The target is a DUF1311 domain-containing protein from Pseudomonas.

Target sequence: MKSVIAGSMLALSSQAMAGSECGQFISDVDIIECVTQESERADARLDDTFQSLLDELESQGQNNPHALEARELLIRAQNQWAAFRKTDCDAQFALDQGGSVRLPAYQFCMIDHAQQREQQLEGFID

Starting nanobody, numbered sequentially along the chain: QVQLVESGGGLVQAGGSLRLSCAASGRTSNLSFIGWFRQAPGKERESVAAISWSDGSTHYADSVKGRFTISRDNSKNTVYLQMNSLKPEDTAVYYCAATRFPDPWEIELYLYWGQGTQVTVSS

Backbone model:
């Protein structure tokens, strides 16, 4: 949904800039550094959510061995997801090569994937 | 998020060899390239070599091609620059740097930098 709509990319860029010093920058280099830091923060939140889910499944595994199986599969799925995200965003970068917004767009691709994955993991257990 | 530490610099005579190391730590899974850059006194920082984090493909500046080799030890998150047939014009501070972007040459895309290691080639 968001990745195919230019308006969504502009909205995400504006939100990132308004939520940090990114909205104060005129220089492309400063904007890129700022949105890269936002991507790192989104990854940190995802990592925290993922670890909390793994801990919950470990706890459930004391009474349900299928929870331990789910935990193992989620670790593999997360590694596969990370590789998918990187390649997906690299493909966008290749398509946009020469475009004026390709660098912040790449970082928002990474952020969007992290946020979507975080939501998926939060919904994994009822 | 990514920390880079260079080592291996020093003084060497022309025609000699040095091997630089760059130890990477932190969240390295998002990296596209690790590269070596150098800056001679009074000159702009320039690209030397880069290696793809995913497939190990290598890229070299024309001035070092055939003399320098970049490689990676996959088990240690360490990148090496083997510098052979060194010339006085190779004298510079050498920096290890990393980029998340799939472009090995644009210095502005390299957002993670080491502190640098001095290489001095005497005539």
């Amino acid at each position: 949904m968001k990745s195919v709509i230019a308006g969504s990319m502009l909205a995400l860029s504006s939100q990132a800039m308004a939520g940090s010093e990114c909205g104060q920058f005129i220089s492309d280099v400063d904007i890129i550094e700022c949105v890269t830091q936002e991507s790192e923060r989104a990854d940190a939140r995802l990592d925290d959510t993922f670890q909390s889910l793994l801990d919950e499944l470990e706890s459930q595994g004391q009474n349900n061995p299928h929870a331990l199986e789910a935990r193992e599969l989620l670790i593999r799925a997360q590694n596969q997801w990370a590789a998918f995200r990187k390649t997906d965003c690299d493909a966008q970068f290749a398509l946009d090569q020469g475009g004026s917004v390709r660098l912040p767009a790449y970082q928002f691709c990474m952020i969007d994937h992290a946020q979507q994955r975080e939501q998926q993991l939060e919904g994994f257990i009822d | 998020q990514v920390q880079l530490v260079e080592s291996g610099g020093g003084l060497v005579q022309a025609g000699g060899s040095l091997r630089l190391s760059c130890a990477a730590s932190g969240r390295t899974s998002n990296l596209s390239f690790i590269g070596w850059f150098r800056q001679a006194p009074g000159k702009e920082r320039e690209s030397v070599a880069a290696i793809s984090w995913s497939d190990g493909s290598t890229h070299y500046a024309d001035s070092v091609k055939g003399r320098f080799t970049i490689s990676r030890d996959n088990s240690k998150n360490t990148v090496y620059l083997q510098m052979n047939s060194l010339k006085p014009e190779d004298t510079a501070v050498y920096y290890c740097a990393a980029t998340r972007f799939p472009d090995p040459w644009e210095i502005e895309l390299y957002l993670y930098w080491g502190q640098g290691t001095q290489v001095t080639v005497s005539s």

Every structure and outcome here is computed rather than measured, with effects on binding judged from the interfaces of predicted complexes.

Q: What happens when the nanobody takes N30I in CDR1 with L111R and Y112W in CDR3? N30 hydrogen-bonds to target D43 and rests on M110, L111 lies against target E33 and T36, and Y112 hydrogen-bonds to target E40.

A: The mutant comes out far behind in the prediction, so the starting design remains the incumbent, the best so far. No reliable pose emerges. Disturbing hydrogen bonds to the target's acids may contribute, but the three mutations cannot be separated.

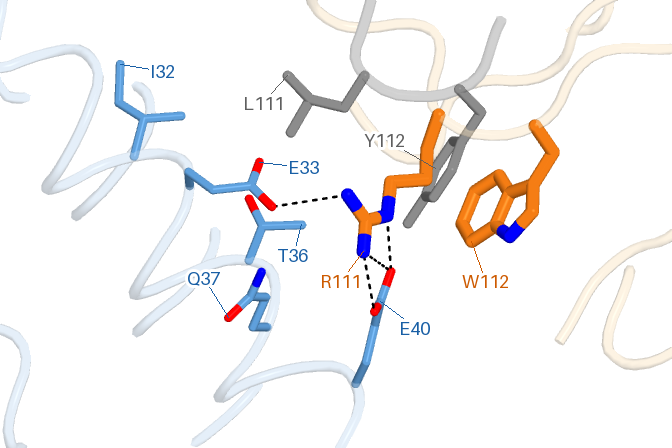
L111R and Y112W near target E33, T36 and E40, with old side chains gray, new ones orange and target residues blue. Only one of the repeated predictions is pictured each time, with dashes for its possible hydrogen bonds; the discussion ignores those that don't recur across predictions.

Q: What does R100G do in CDR3? The arginine forms a salt bridge with target D43 and a hydrogen bond with S39, while its backbone bonds to target K86.

A: The prediction is about level, and the incumbent stays. Glycine keeps only the backbone bond. Perhaps the arginine's polar contacts barely repay the cost of ordering a long side chain and stripping away its water.

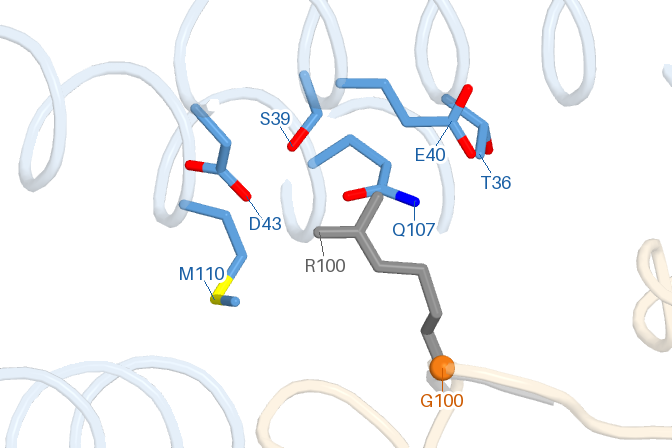
R100G beside target S39, E40 and D43.

Q: And E108M, where the CDR3 glutamate only grazes target V29?

A: This mutant is predicted to bind better and becomes the incumbent. Methionine settles against target D28, V29 and I32, a partly hydrophobic patch that probably suits it better than an acid. Other contacts rearrange: binder S54 now meets target K86, while binder F101 leaves target Y106.

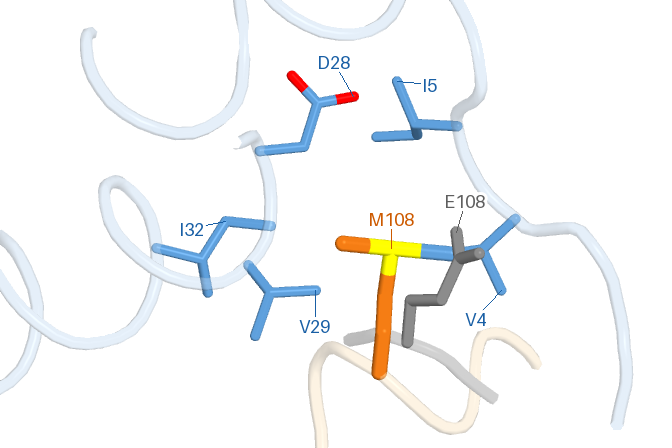
E108M beside target D28, V29 and I32.

Q: Suppose CDR3 takes F101T and L109S. F101 sits against target I32, L103 and Q107, and L109 shares I32 and L103. What follows?

A: The predicted effect is strongly negative, with no dependable pose, and both mutations are dropped. Shrinking two neighbours on the same hydrophobic patch plausibly leaves this arrangement of the loop too little support.

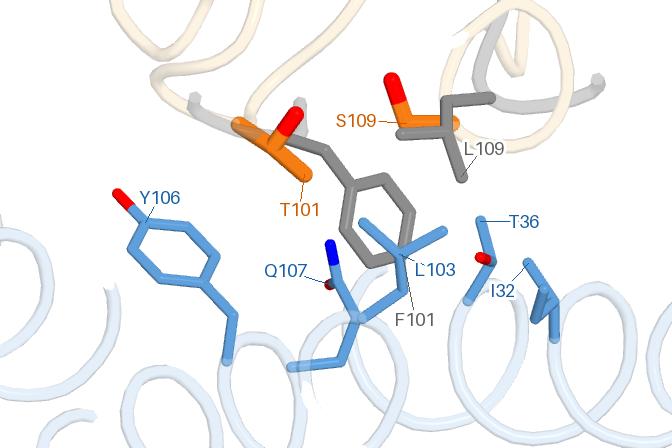
F101T and L109S near target I32, L103 and Q107.

Q: How about M108G with L109I? M108 covers target D28, V29 and I32, and L109 touches target I32 and L103.

A: The pair scores below the incumbent. Glycine makes no lasting contact, and isoleucine keeps only L103. Binder E106 gains a salt bridge to target R102, but apparently the gains elsewhere do not offset the lost packing around I32.

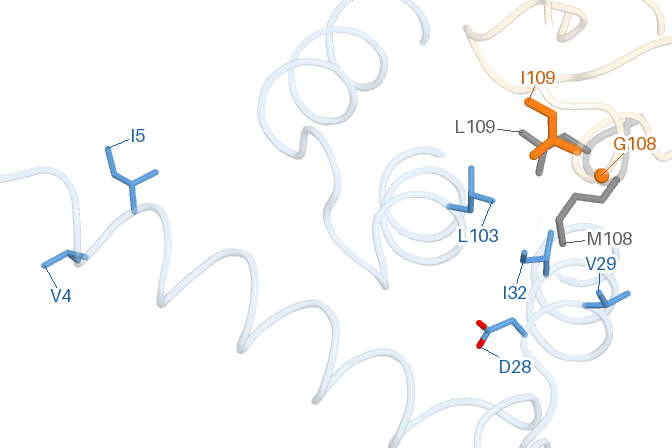
M108G and L109I near target D28, V29, I32 and L103.

Q: What of P102L, L109P and Y112K, all in CDR3? P102 rests on target F93 and Y106, L109 on target I32 and L103, and Y112 touches and hydrogen-bonds to target E40.

A: Together they are expected to hurt badly, and the nanobody cannot be placed with confidence. Removing one proline and adding another could reshape the loop, though there are no contacts to confirm this.

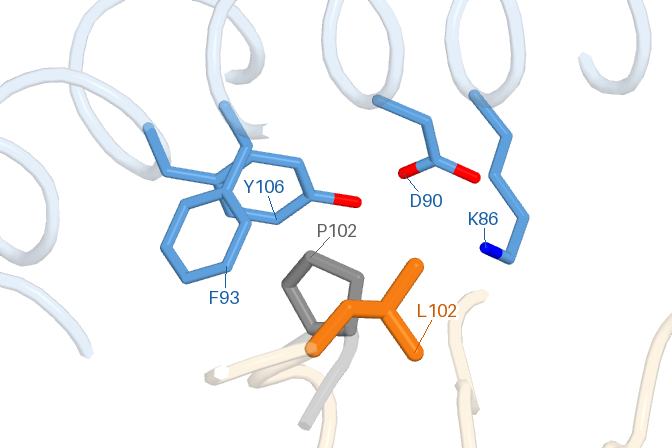
P102L laid onto the earlier pose, near target D90, F93 and Y106.

Q: What if R100I and F101T come together? R100 bonds to target S39 and D43, and F101 contacts target I32, L103 and Q107.

A: The mutant comes out ahead in the prediction, and both mutations join M108 in the new incumbent. The pose shifts. I100 lies against target Y106 and makes backbone hydrogen bonds to K86 and Y106, while T101 meets target F93 and Y106. Binder P102 gains target D90, and binder D103 gains target F93. The loop seems to fit the two aromatic rings more closely, although neither mutation can take the credit alone. F101T was also part of a heavy loss, so a mutation's company matters.

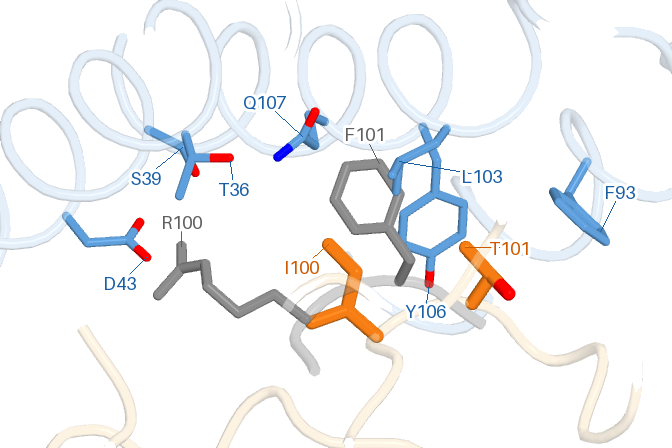
R100I and F101T among target D43, F93, L103 and Y106.

Q: What does L109S do alone, now that the leucine lies against target F93 and L103?

A: It is predicted to bind worse, and leucine stays. Serine only brushes those residues, and the hydrogen bond from binder Y112 to target E40 disappears. Lost hydrophobic contact is a likely cost in this background, despite a salt bridge from binder E106 to target R102.

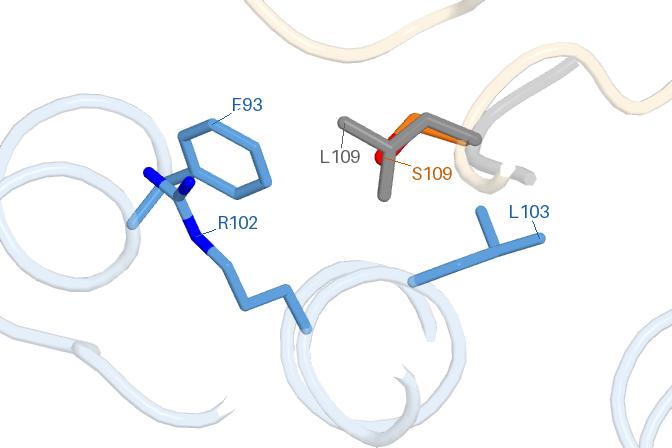
L109S beside target F93, R102 and L103.

Q: How does I100E fare? The isoleucine leans on target Y106, and its backbone bonds to target K86 and Y106.

A: The predicted effect is negative. Glutamate preserves both backbone bonds but loses the packing against Y106, as does binder P102. In this pose, the target's ring appears to prefer a nonpolar neighbour to a charge.

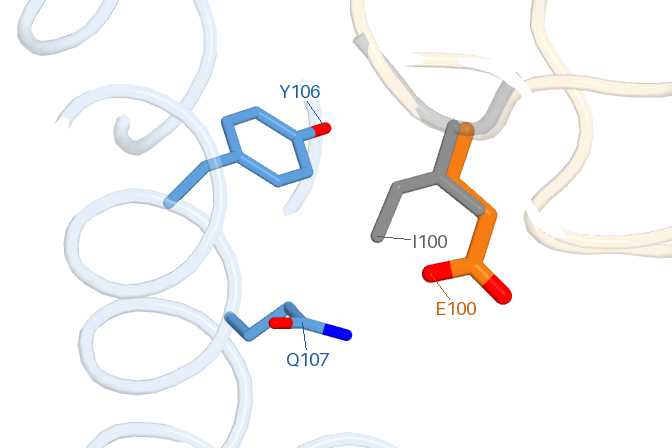
I100E beside target Y106 and Q107.

Q: Consider I100L, T101D and Y112D. I100 engages target K86 and Y106, T101 touches target F93 and Y106, and Y112 rests on target T36 while bonding to E40. Which way does it go?

A: The mutant falls far behind in the prediction, without a trustworthy pose. One aspartate would face aromatic rings and the other an acid, both plausible penalties. The leucine's share is unknown.

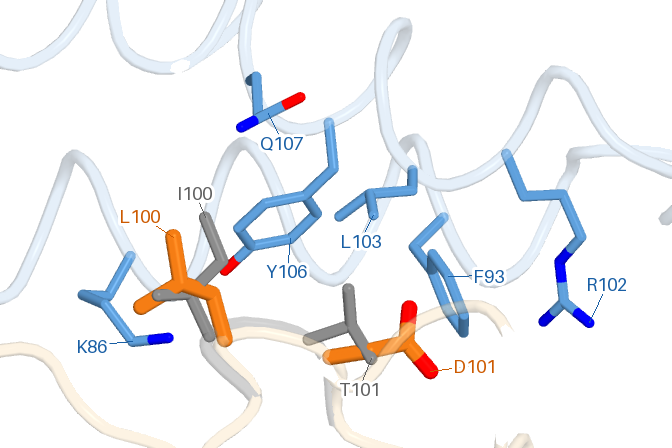
I100L and T101D laid onto the earlier pose, near target K86, F93 and Y106.

Q: What about P102L by itself? The proline nestles against target D90, F93 and Y106.

A: This single mutation is expected to hurt greatly, and no convincing complex is found. Proline's compact ring probably both fits this site and holds the CDR3 backbone in shape, which a larger, more flexible leucine would struggle to do.

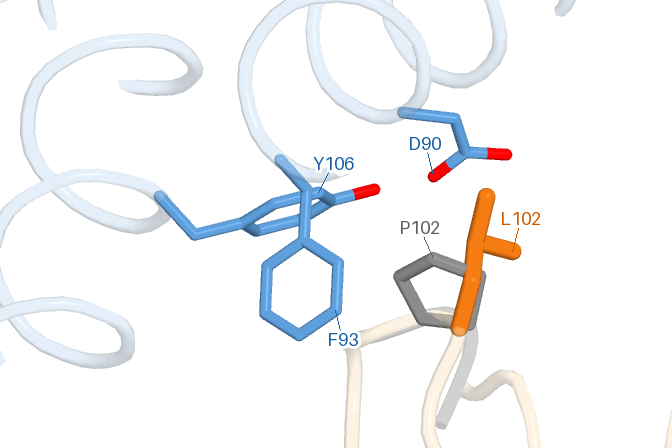
P102L laid onto the earlier pose, beside target D90, F93 and Y106.

Q: What happens if M108E restores the original glutamate? At this point the methionine makes only glancing contact with target L103.

A: The prediction is essentially unchanged, and the incumbent keeps M108. Glutamate skims L103 just as lightly. Methionine's earlier advantage seems to have belonged to the earlier pose.

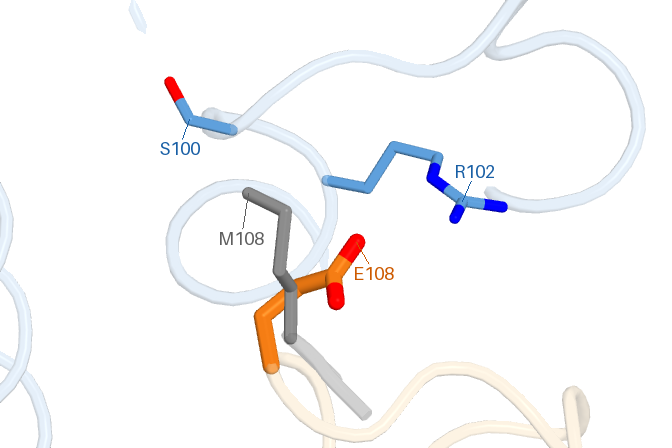
M108E near target S100 and R102.

Q: And P102V with L109W? P102 contacts target D90, F93 and Y106, and L109 contacts target F93 and L103.

A: The pair scores far below the incumbent and yields no reliable pose. That fits the other losses of this proline, although the bulky tryptophan may also crowd the interface.

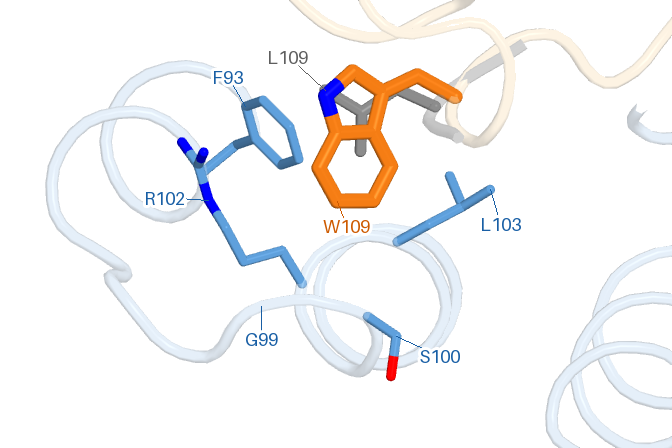
L109W near target F93, R102 and L103.

Q: What comes of D103N and L109I in CDR3? Both original residues touch target F93, and L109 also reaches target L103.

A: The mutant is predicted to bind worse and is set aside. Both new residues keep F93, but isoleucine misses L103, perhaps because it branches closer to the backbone. Once again binder E106 pairs with target R102, while binder Y112 loses its bond to target E40.

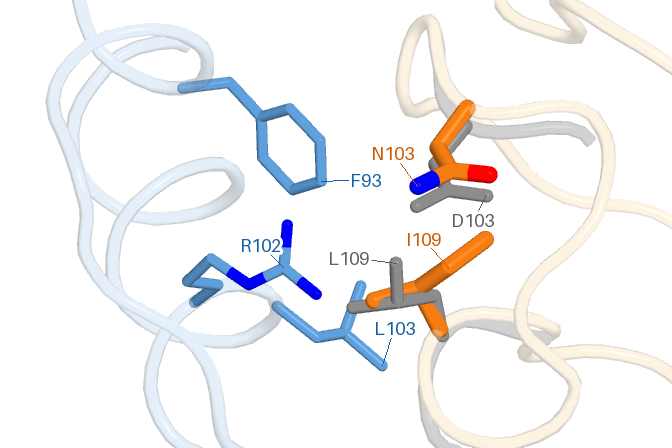
L109I and D103N beside target F93, R102 and L103.

Q: Now take S32D in CDR1 with L109S and L111Q in CDR3. S32 hydrogen-bonds to target K86, L109 lies on target F93 and L103, and L111 also touches L103. What is the result?

A: The predicted effect is positive, and all three mutations enter the incumbent. D32 presses against target K86 and forms a salt bridge with it, despite the like charge of target D90 nearby. Q111 keeps the contact with L103, while S109 hardly reaches F93 or L103. Since L109S alone was unfavorable, the gain presumably comes from the other mutations or from the combination. The salt bridge is an attractive explanation, but no mutant isolates it.

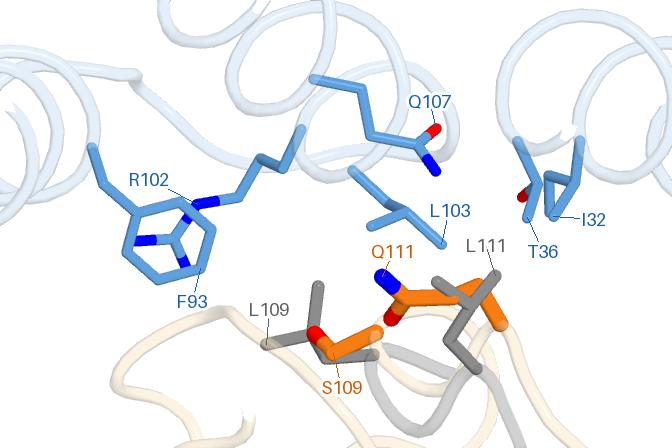
L111Q and L109S near target T36, F93 and L103.

Q: How do R27K in CDR1 and M108Q and Y112S in CDR3 fare together? R27 forms a salt bridge with target D47, M108 now rests on target D28, and Y112 meets target T36 and E40.

A: They come out far behind in the prediction. K27 merely grazes target D43, Q108 skims target G99 and L103, and S112 has no consistent partner. Losing the salt bridge and the tyrosine's contacts together probably explains much of the drop.

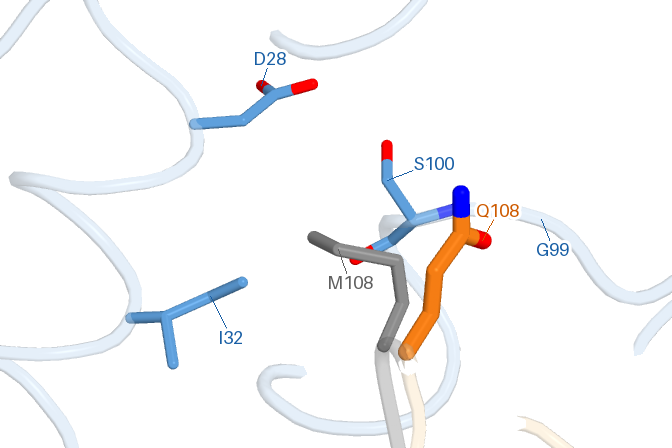
M108Q near target D28, I32 and G99.

Q: What does Y112W do on its own? The tyrosine lies against target T36 and hydrogen-bonds to E40.

A: It scores far below the incumbent. Yet tryptophan still touches T36 and bonds to E40, so the contacts do not explain the loss.

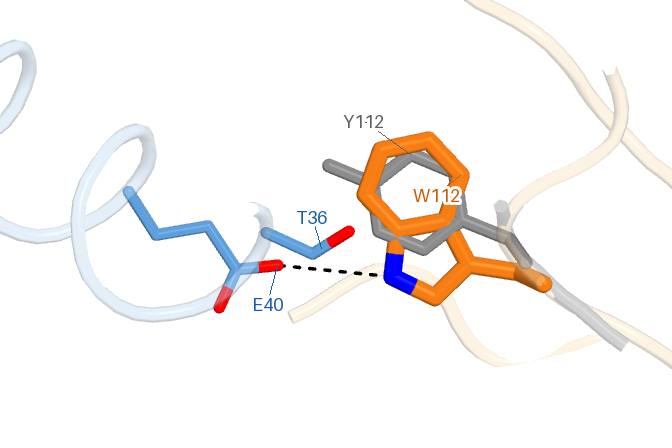
Y112W beside target T36 and E40.

Q: What about D103G with Y112F? D103 leans on target F93, and Y112 has its contacts with target T36 and E40.

A: This mutant is predicted to bind much worse. Phenylalanine keeps T36 but lacks the hydroxyl to bond with E40, and glycine scarcely touches F93. Either loss could matter, as could the flexibility that glycine adds to the loop.

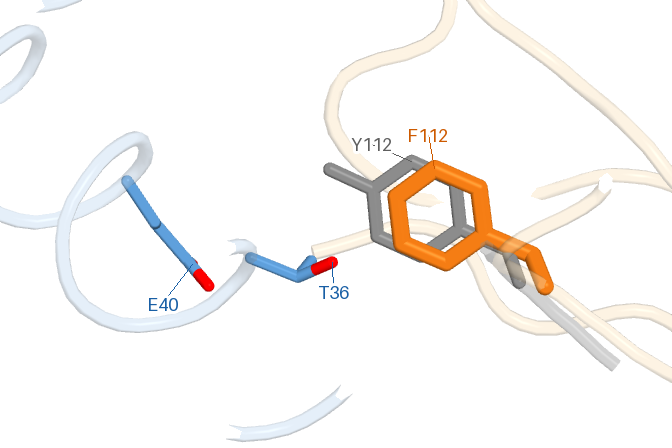
Y112F beside target T36 and E40.

The best design overall carries S32D, R100I, F101T, E108M, L109S and L111Q. It is predicted to bind far better than the starting nanobody, with moderate confidence in the modelled interface.

Final sequence: QVQLVESGGGLVQAGGSLRLSCAASGRTSNLDFIGWFRQAPGKERESVAAISWSDGSTHYADSVKGRFTISRDNSKNTVYLQMNSLKPEDTAVYYCAATITPDPWEIMSYQYWGQGTQVTVSS

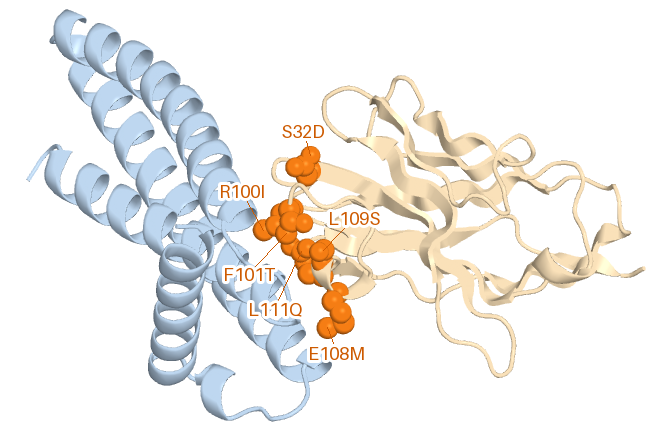
The whole final complex, with the target pale blue, the binder pale orange and side chains that differ from the start as orange spheres.

The predictions favor a CDR3 that fits closely against target F93 and Y106, with nonpolar isoleucine at binder position 100, compact threonine at 101, proline at 102 and D103 alongside. They also favor tyrosine at 112, resting on target T36 and hydrogen-bonding to E40. In CDR1, the favored design offers polar partners, though none is tested alone: R27 for target D47, N30 for target D43 and D32 for target K86.

Other binder positions depend on context. Methionine at 108 helps in the original pose but is about level with glutamate after the shift, and serine at 109 comes out ahead only alongside D32 and Q111. The predictions argue against an acid at 100 and against trading packing for a salt bridge to target R102. Above all, they disfavor replacing binder P102 or Y112, since every mutant that changes either falls far behind, even when another aromatic takes the tyrosine's place.